User: The target is ubiquitin ligase sinat5 from Gammaproteobacteria: MAYQITCPSCQQEGLDPRFATTTCVHCAKQFNLVAYCPTCHAELERLQACGAVDYFCNSCNSMISKRQAEYKLTPV
My starting design is an 89-residue minibinder: SLMRRMVERFERLFVVPLRRHARRFFEEGRPEERGPVLAIAAQGLSAGRSLLNAINASNLSAAEKKELKHRVKMDMHFMFTIYQGAAAQ

Backbone model:
């Protein structure tokens, strides 16, 4: 099952963190999403290959999973 | 350059054999391949982290560093994805 994060508008899990701009599947509210490293708090780089998206911390030189990343959402 | 040869060696040591073992495990359904898949991917991710540090410390141009780091990151993303898939089994 694809990982989804909680929408701050409707409080349901409905935001896909693979996209920098993501729309809640339940309430259609749109957000800009920025991911941060849980260890050093640096902004993460999205790496994409063949539909797979995960994060990379350029400070730690480490792959960061979507479940491990810390997210900040701001309304569009 | 020396760094490019190190990246190519990294790929031969980890990416190539990981692709082979991953095919055997995921596509051909050989459960004995799970251990090799996890081990090679984990070792490759650790080696990739060290290689990125070496690229950063090198005297290459900023453009060549960016090119080689991107290549290594894509290799690490592949290995990470394979590791996660095998670990979930």
């Amino acid at each position: 099952m694809a990982y989804q994060i909680t929408c701050p508008s409707c409080q349901q899990e409905g935001l896909d963190p693979r996209f920098a701009t993501t729309t809640c599947v339940h309430c259609a509210k749109q957000f800009n999403l920025v991911a941060y490293c849980p260890t050093c708090h640096a902004e993460l780089e999205r790496l994409q290959a063949c539909g797979a998206v995960d994060y990379f911390c350029n400070s730690c030189n480490s792959m960061i999973s979507k479940r491990q990343a810390e997210y900040k959402l701001t309304p569009v | 350059s020396l760094m490019r040869r190190m990246v190519e060696r990294f790929e031969r040591l980890f990416v190539v054999p990981l692709r082979r073992h991953a095919r055997r495990f995921f596509e051909e359904g050989r459960p004995e391949e799970r251990g090799p898949v996890l081990a090679i991917a984990a070792q490759g991710l650790s080696a990739g982290r060290s290689l990125l540090n070496a690229i950063n410390a090198s005297n290459l141009s900023a453009a060549e560093k960016k090119e080689l780091k991107h290549r290594v990151k894509m290799d690490m993303h592949f290995m990470f994805t394979i590791y996660q898939g095998a670990a979930a089994q």
How does it sit on the target?

Reply: Its second and third helices lie against the target's strands and adjoining loops. On helix 2, R49, L52 and N53 gather around target N61, and L52 also meets target F56. On helix 3, K73 forms a salt bridge with target E45, M74 rests on target L47, and M76 on target F56. Farther along, H77 and F80 cover the surface around target D54 and M63.

All structures and binding outcomes here are computed, and only experiments could confirm them.

User: What does the binder edit F80→M do?

Reply: It is expected to hurt. The phenyl ring spans target D54, M63 and S65, whereas methionine keeps only M63. Binder H77 also loses its contact with target Q48 and its hydrogen bond to D54. New links, from binder M76 to target M63 and from H77 to the target's A52 backbone, apparently do not compensate. The start remains the working design.

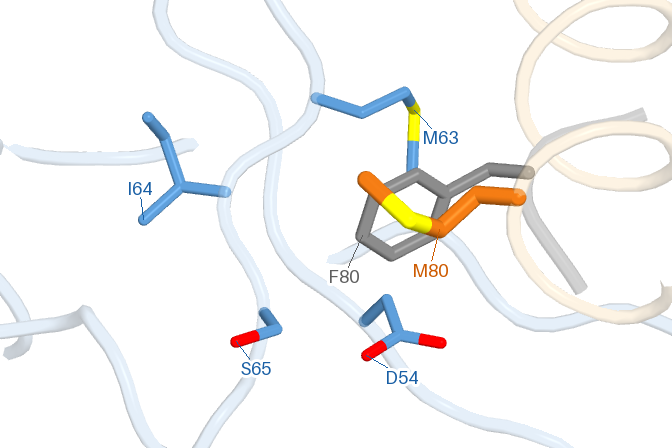
F80→M near target D54, M63, I64 and S65, with the old side chain gray, the new one orange and target residues blue. The close-ups each come from a single predicted structure, whose polar contacts are dashed; the discussion ignores those that don't recur across predictions.

User: How about R49→H?

Reply: This mutant performs about the same in silico. Arginine leans on target N61, while histidine hydrogen-bonds to the backbone of target C60 and N61. That looks like an even trade, and the working design keeps R49.

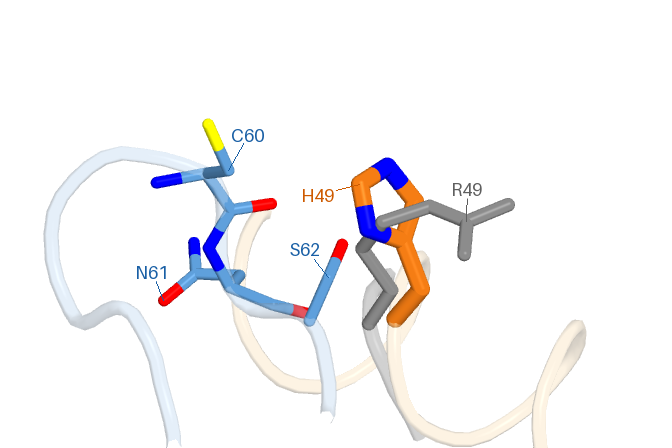
R49→H beside target C60, N61 and S62.

User: And L52→K with F80→Y?

Reply: The mutant is far less likely to bind, by the model. L52 originally touches target F56 and N61, and F80 covers target M63, but the mutant has no reliable placement to compare. A charge beside an aromatic ring could be costly, as could crowding from tyrosine's hydroxyl. Neither edit is kept.

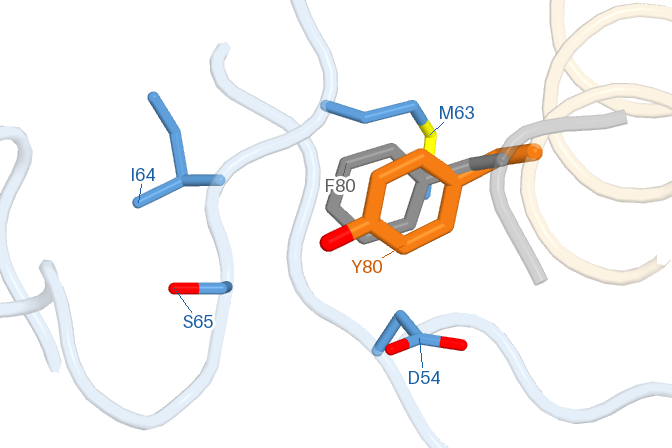
F80→Y with target D54, M63, I64 and S65.

User: What happens with R49→Y, N53→I and F80→A?

Reply: Together they make a much poorer predicted binder and are dropped. The model cannot place it with confidence. Isoleucine cannot make N53's hydrogen bond to target N61, alanine lacks F80's broad surface, and tyrosine puts a rigid ring where flexible R49 meets target N61. Any of these might contribute.

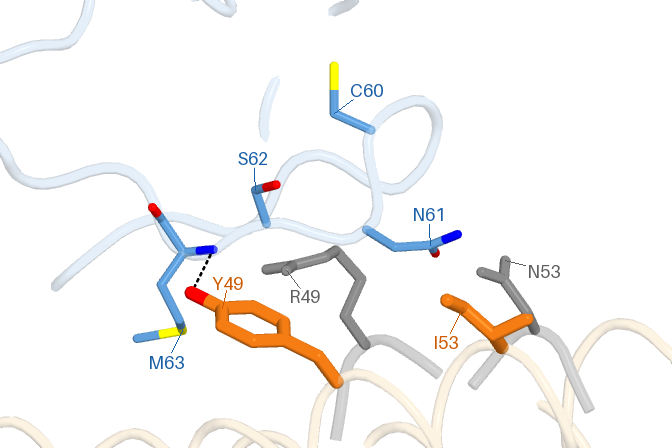
R49→Y and N53→I near target C60, N61, S62 and M63.

User: Suppose the edits are L45→T and F80→L.

Reply: That pair underperforms badly in silico, so the working design stands. L45, on helix 2, only grazes target M63, while F80 lies firmly against it. Leucine may be a poor substitute for a flat ring, and threonine may weaken helix 2, but the mutant's position is too uncertain to say.

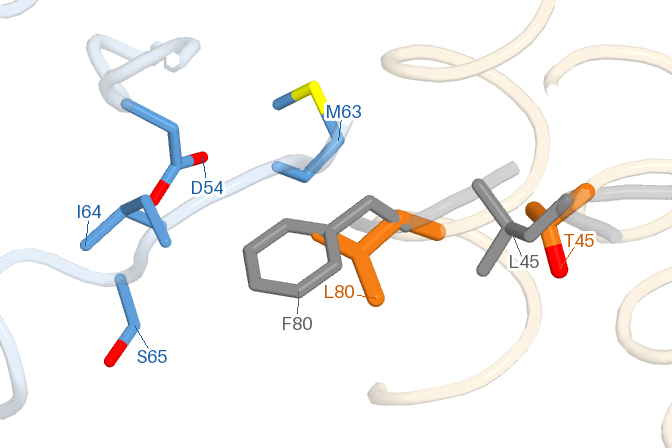
F80→L and L45→T alongside target D54, M63, I64 and S65.

User: What about R49→Q with H70→Q?

Reply: This mutant is more likely to bind, by the model. Q49 retains arginine's contact with target N61 and adds hydrogen bonds to target S62 and the C60 backbone. An amide both donates and accepts hydrogen bonds, which suits this polar patch. On helix 3, H70 has no lasting contact, and Q70 merely brushes target E45. Q49 seems the likelier cause, though neither edit is tested alone. Both enter the working design.

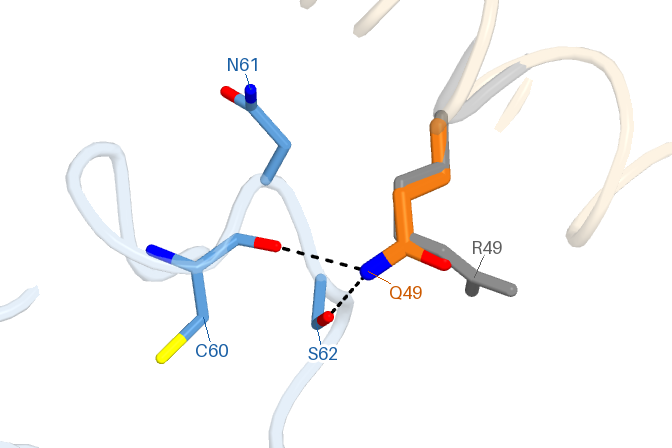
R49→Q next to target C60, N61 and S62.

User: How do L52→K and Q84→L fare?

Reply: They are expected to hurt greatly and are discarded. No dependable pose emerges. Q84, on helix 3, lightly touches target D54 and S65, polar neighbors that offer leucine little. Both mutants containing K52 fall far behind, suggesting that lysine is unwelcome beside target F56, although each carries another edit.

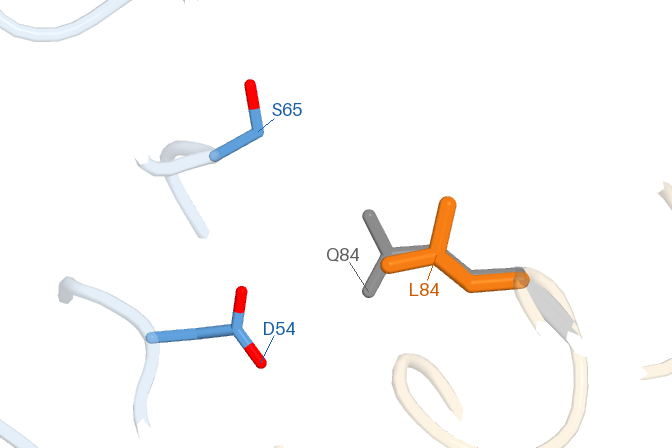
Q84→L near target D54 and S65, with the mutant laid onto the earlier design's pose.

User: What does K73→R do alone?

Reply: It gives a far poorer predicted binder. Lysine pairs with target E45, lies against F56 and hydrogen-bonds to N58, and arginine does all the same things. The contacts therefore do not explain the drop, and preserving charge is evidently not enough. K73 stays.

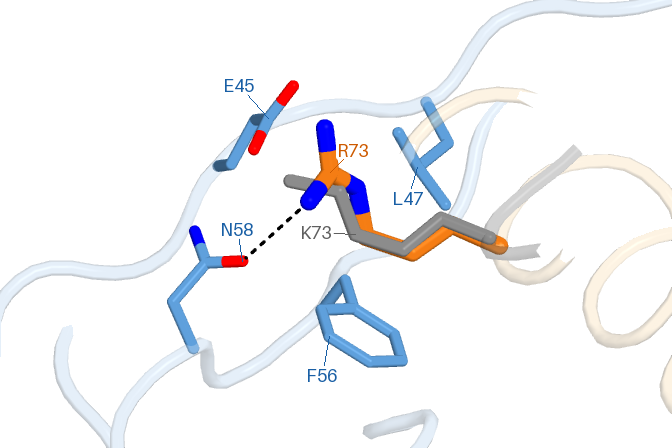
K73→R among target E45, L47, F56 and N58.

User: And M74→R, H77→Q and Q84→V together?

Reply: The combination underperforms in silico and is set aside. Q77 keeps the hydrogen bond to target D54 and adds one to the L47 backbone, but gives up histidine's contacts with target Q48, A49 and A52. Binder R74 and V84 lose the faint contacts of their predecessors. Reduced coverage of the strands may outweigh the added bond.

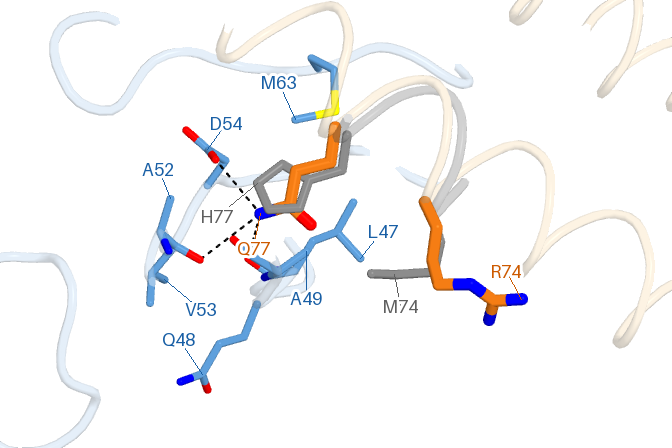
H77→Q and M74→R with target L47, Q48, A49, A52, V53, D54 and M63.

User: What comes of N56→Q?

Reply: By the model, binding is about as likely as before. Binder N56, on helix 2, only skims target N61, and glutamine makes no persistent contact, so there seems little to lose. The working design retains N56.

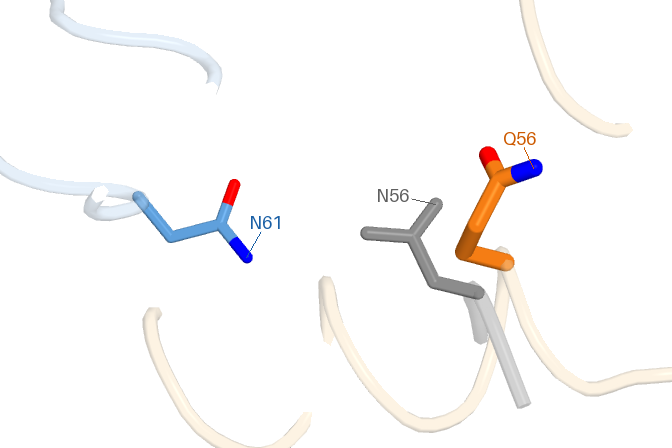
N56→Q near target N61.

User: What if N56→Q comes with L52→Y and K73→N?

Reply: Then the model finds binding far less likely, and the edits are not adopted. The mutant's placement is unresolved. Asparagine is short and uncharged, so it cannot reproduce K73's salt bridge with target E45, and tyrosine might crowd L52's spot by target F56 and N61. Since N56→Q is neutral alone, suspicion falls on these two.

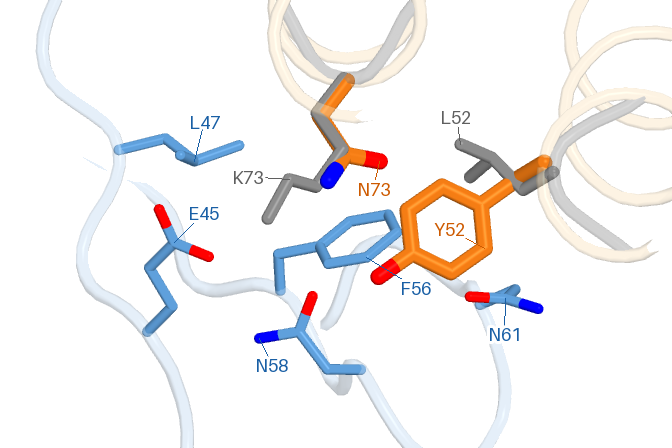
K73→N and L52→Y overlaid on the earlier design's pose, with target E45, L47, F56, N58 and N61.

User: How about N56→D, K73→R and T81→A?

Reply: This set is expected to hurt. Binder D56 gains a hydrogen bond to target N61, but R73 keeps only target F56, losing E45 and N58. Binder Q49 loses its bond to target S62, and A81, on helix 3, lacks threonine's light touch on target A52 and D54. The lost polar links plausibly matter, though they do not explain why K73→R alone fares worse. Nothing carries forward.

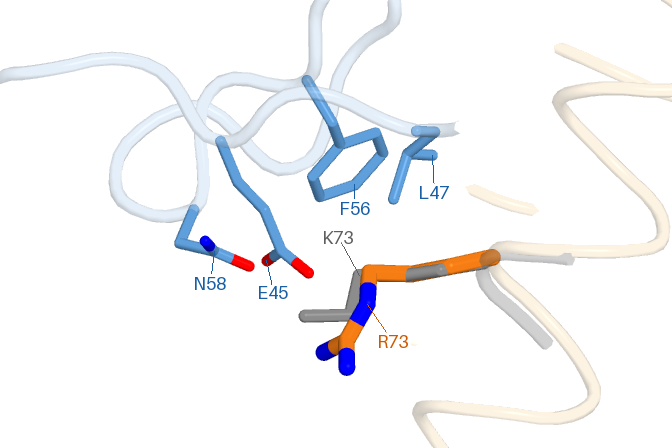
K73→R facing target E45, L47, F56 and N58.

User: What do Q49→D, Q70→L and F80→L give?

Reply: A much poorer predicted binder, with no trustworthy pose, so the working design is unchanged. Aspartate's side chain cannot donate a hydrogen bond to the target's C60 backbone as Q49 can, and L70 puts a nonpolar group near target E45. F80→L again removes the ring over target M63. Their separate costs are unknown.

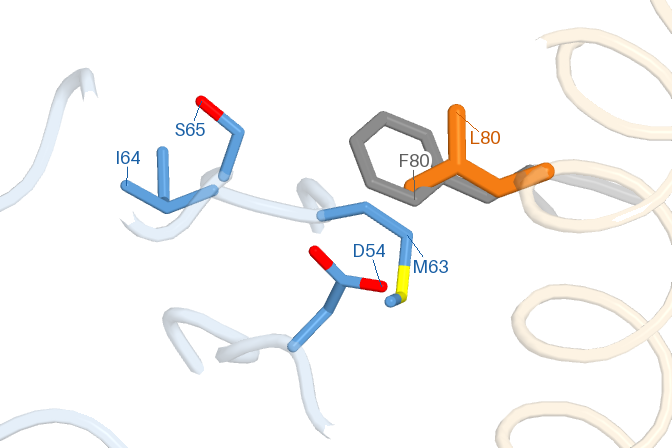
F80→L beside target D54, M63, I64 and S65.

User: What about H77→L?

Reply: It outperforms the working design in silico and replaces it. Leucine keeps histidine's contacts with target L47, Q48, A49 and M63 while letting go of A52 and D54, including the hydrogen bond. Binder Q84 now bonds to target D54 instead, and binder M74 settles against target L47. A reasonable inference is that this largely nonpolar patch prefers a hydrophobic side chain, provided a neighbor satisfies the aspartate.

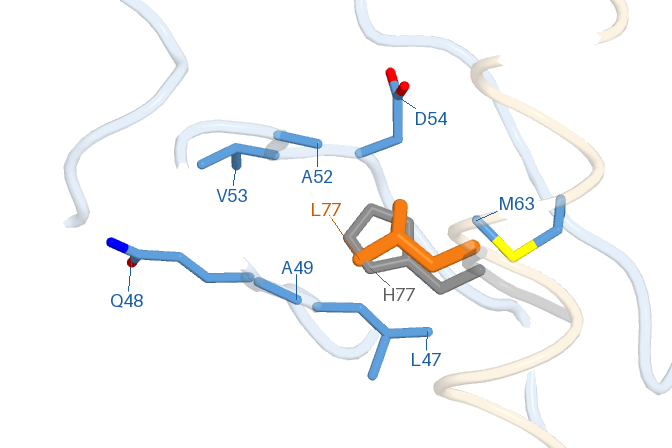
H77→L among target L47, Q48, A49, A52, V53, D54 and M63.

User: And K73→P with M74→I?

Reply: These are expected to hurt severely and are left out. In the working design, K73 engages target E45, L47, F56 and N58, and M74 touches target L47. The mutant has no credible docked position. Proline removes the charge and probably distorts helix 3, while isoleucine's share cannot be separated.

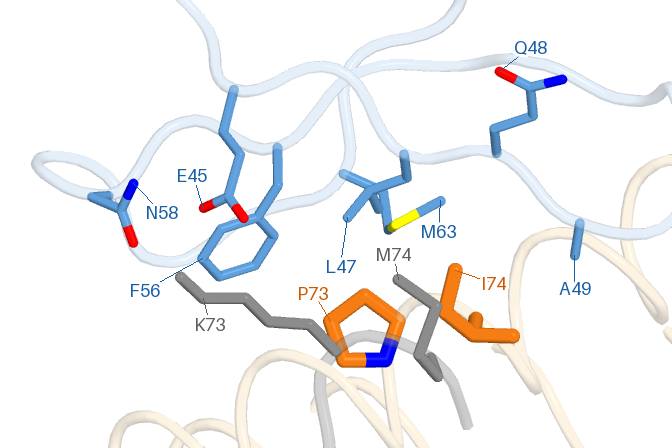
K73→P and M74→I with target E45, L47, Q48, A49, F56, N58 and M63.

User: How does V16→E with N53→Q compare?

Reply: It is an about equal predicted binder. Position 16, on helix 1, has no stable target contact with either residue. Q53 trades asparagine's hydrogen bond to target N61 for a glancing touch, which suggests that bond is dispensable. The working design stays as it is.

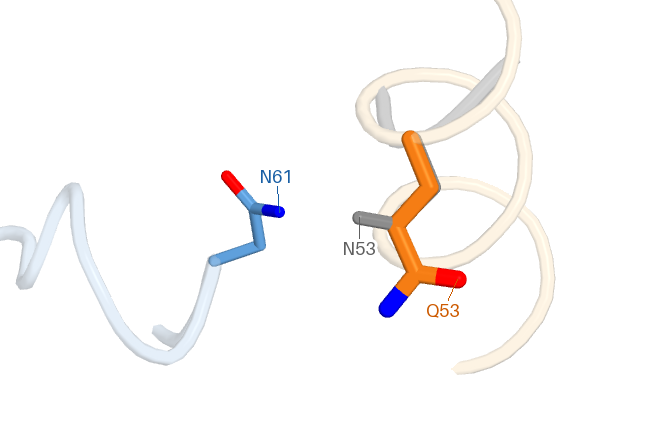
N53→Q beside target N61.

User: What about L52→I, N53→Q and D75→K?

Reply: This mutant is a better predicted binder and becomes the working design. I52 keeps leucine's contact with target N61 but loses F56, Q53 again just brushes target N61, and position 75, on helix 3, makes no sustained contact before or after. The contacts do not account for the gain. Lysine generally favors helices more than aspartate does, which might help, but no single edit can be credited.

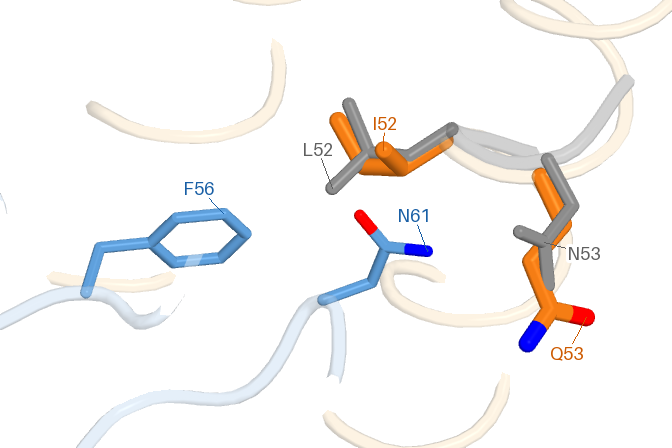
L52→I and N53→Q near target F56 and N61.

User: Which design comes out best overall?

Reply: The current working design, which is far more likely to bind than the start, by the model, and has a confidently predicted interface. It carries R49→Q, L52→I, N53→Q, H70→Q, D75→K and H77→L.

Its sequence is: SLMRRMVERFERLFVVPLRRHARRFFEEGRPEERGPVLAIAAQGLSAGQSLIQAINASNLSAAEKKELKQRVKMKMLFMFTIYQGAAAQ

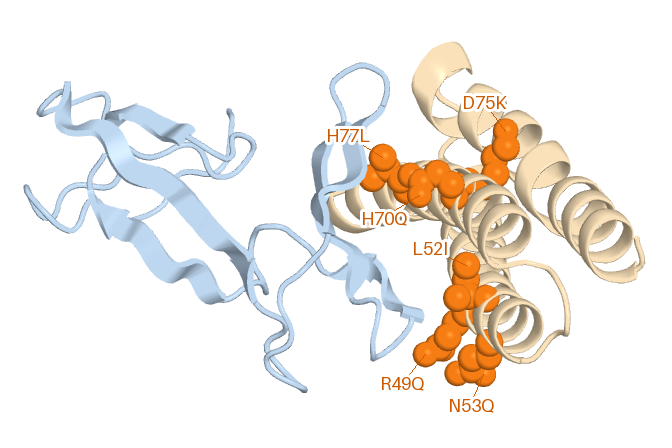
The whole final complex, with the target pale blue, the binder pale orange and side chains that differ from the start as orange spheres.

User: So what does this target want from a binder?

Reply: The predictions favor a hydrophobic face on helix 3 with polar contacts at each end. Binder M74, M76 and L77 cover target L47, F56 and M63 between them, and F80 spreads across target D54, M63, I64 and S65. Leucine is preferred to histidine at position 77, and phenylalanine to methionine at 80. At one end, K73 reaches target E45 and N58, and at the other, Q84 hydrogen-bonds to target D54.

On helix 2, they favor a neutral amide at position 49 for target C60 and S62, and an aliphatic residue at 52 against target N61, though both preferences come from combined edits. Binder positions 53 and 56 appear to tolerate glutamine.

The predictions argue against replacing K73, even with arginine, or giving up F80. Less certainly, they also disfavor lysine or tyrosine at binder position 52, and aspartate or tyrosine at 49.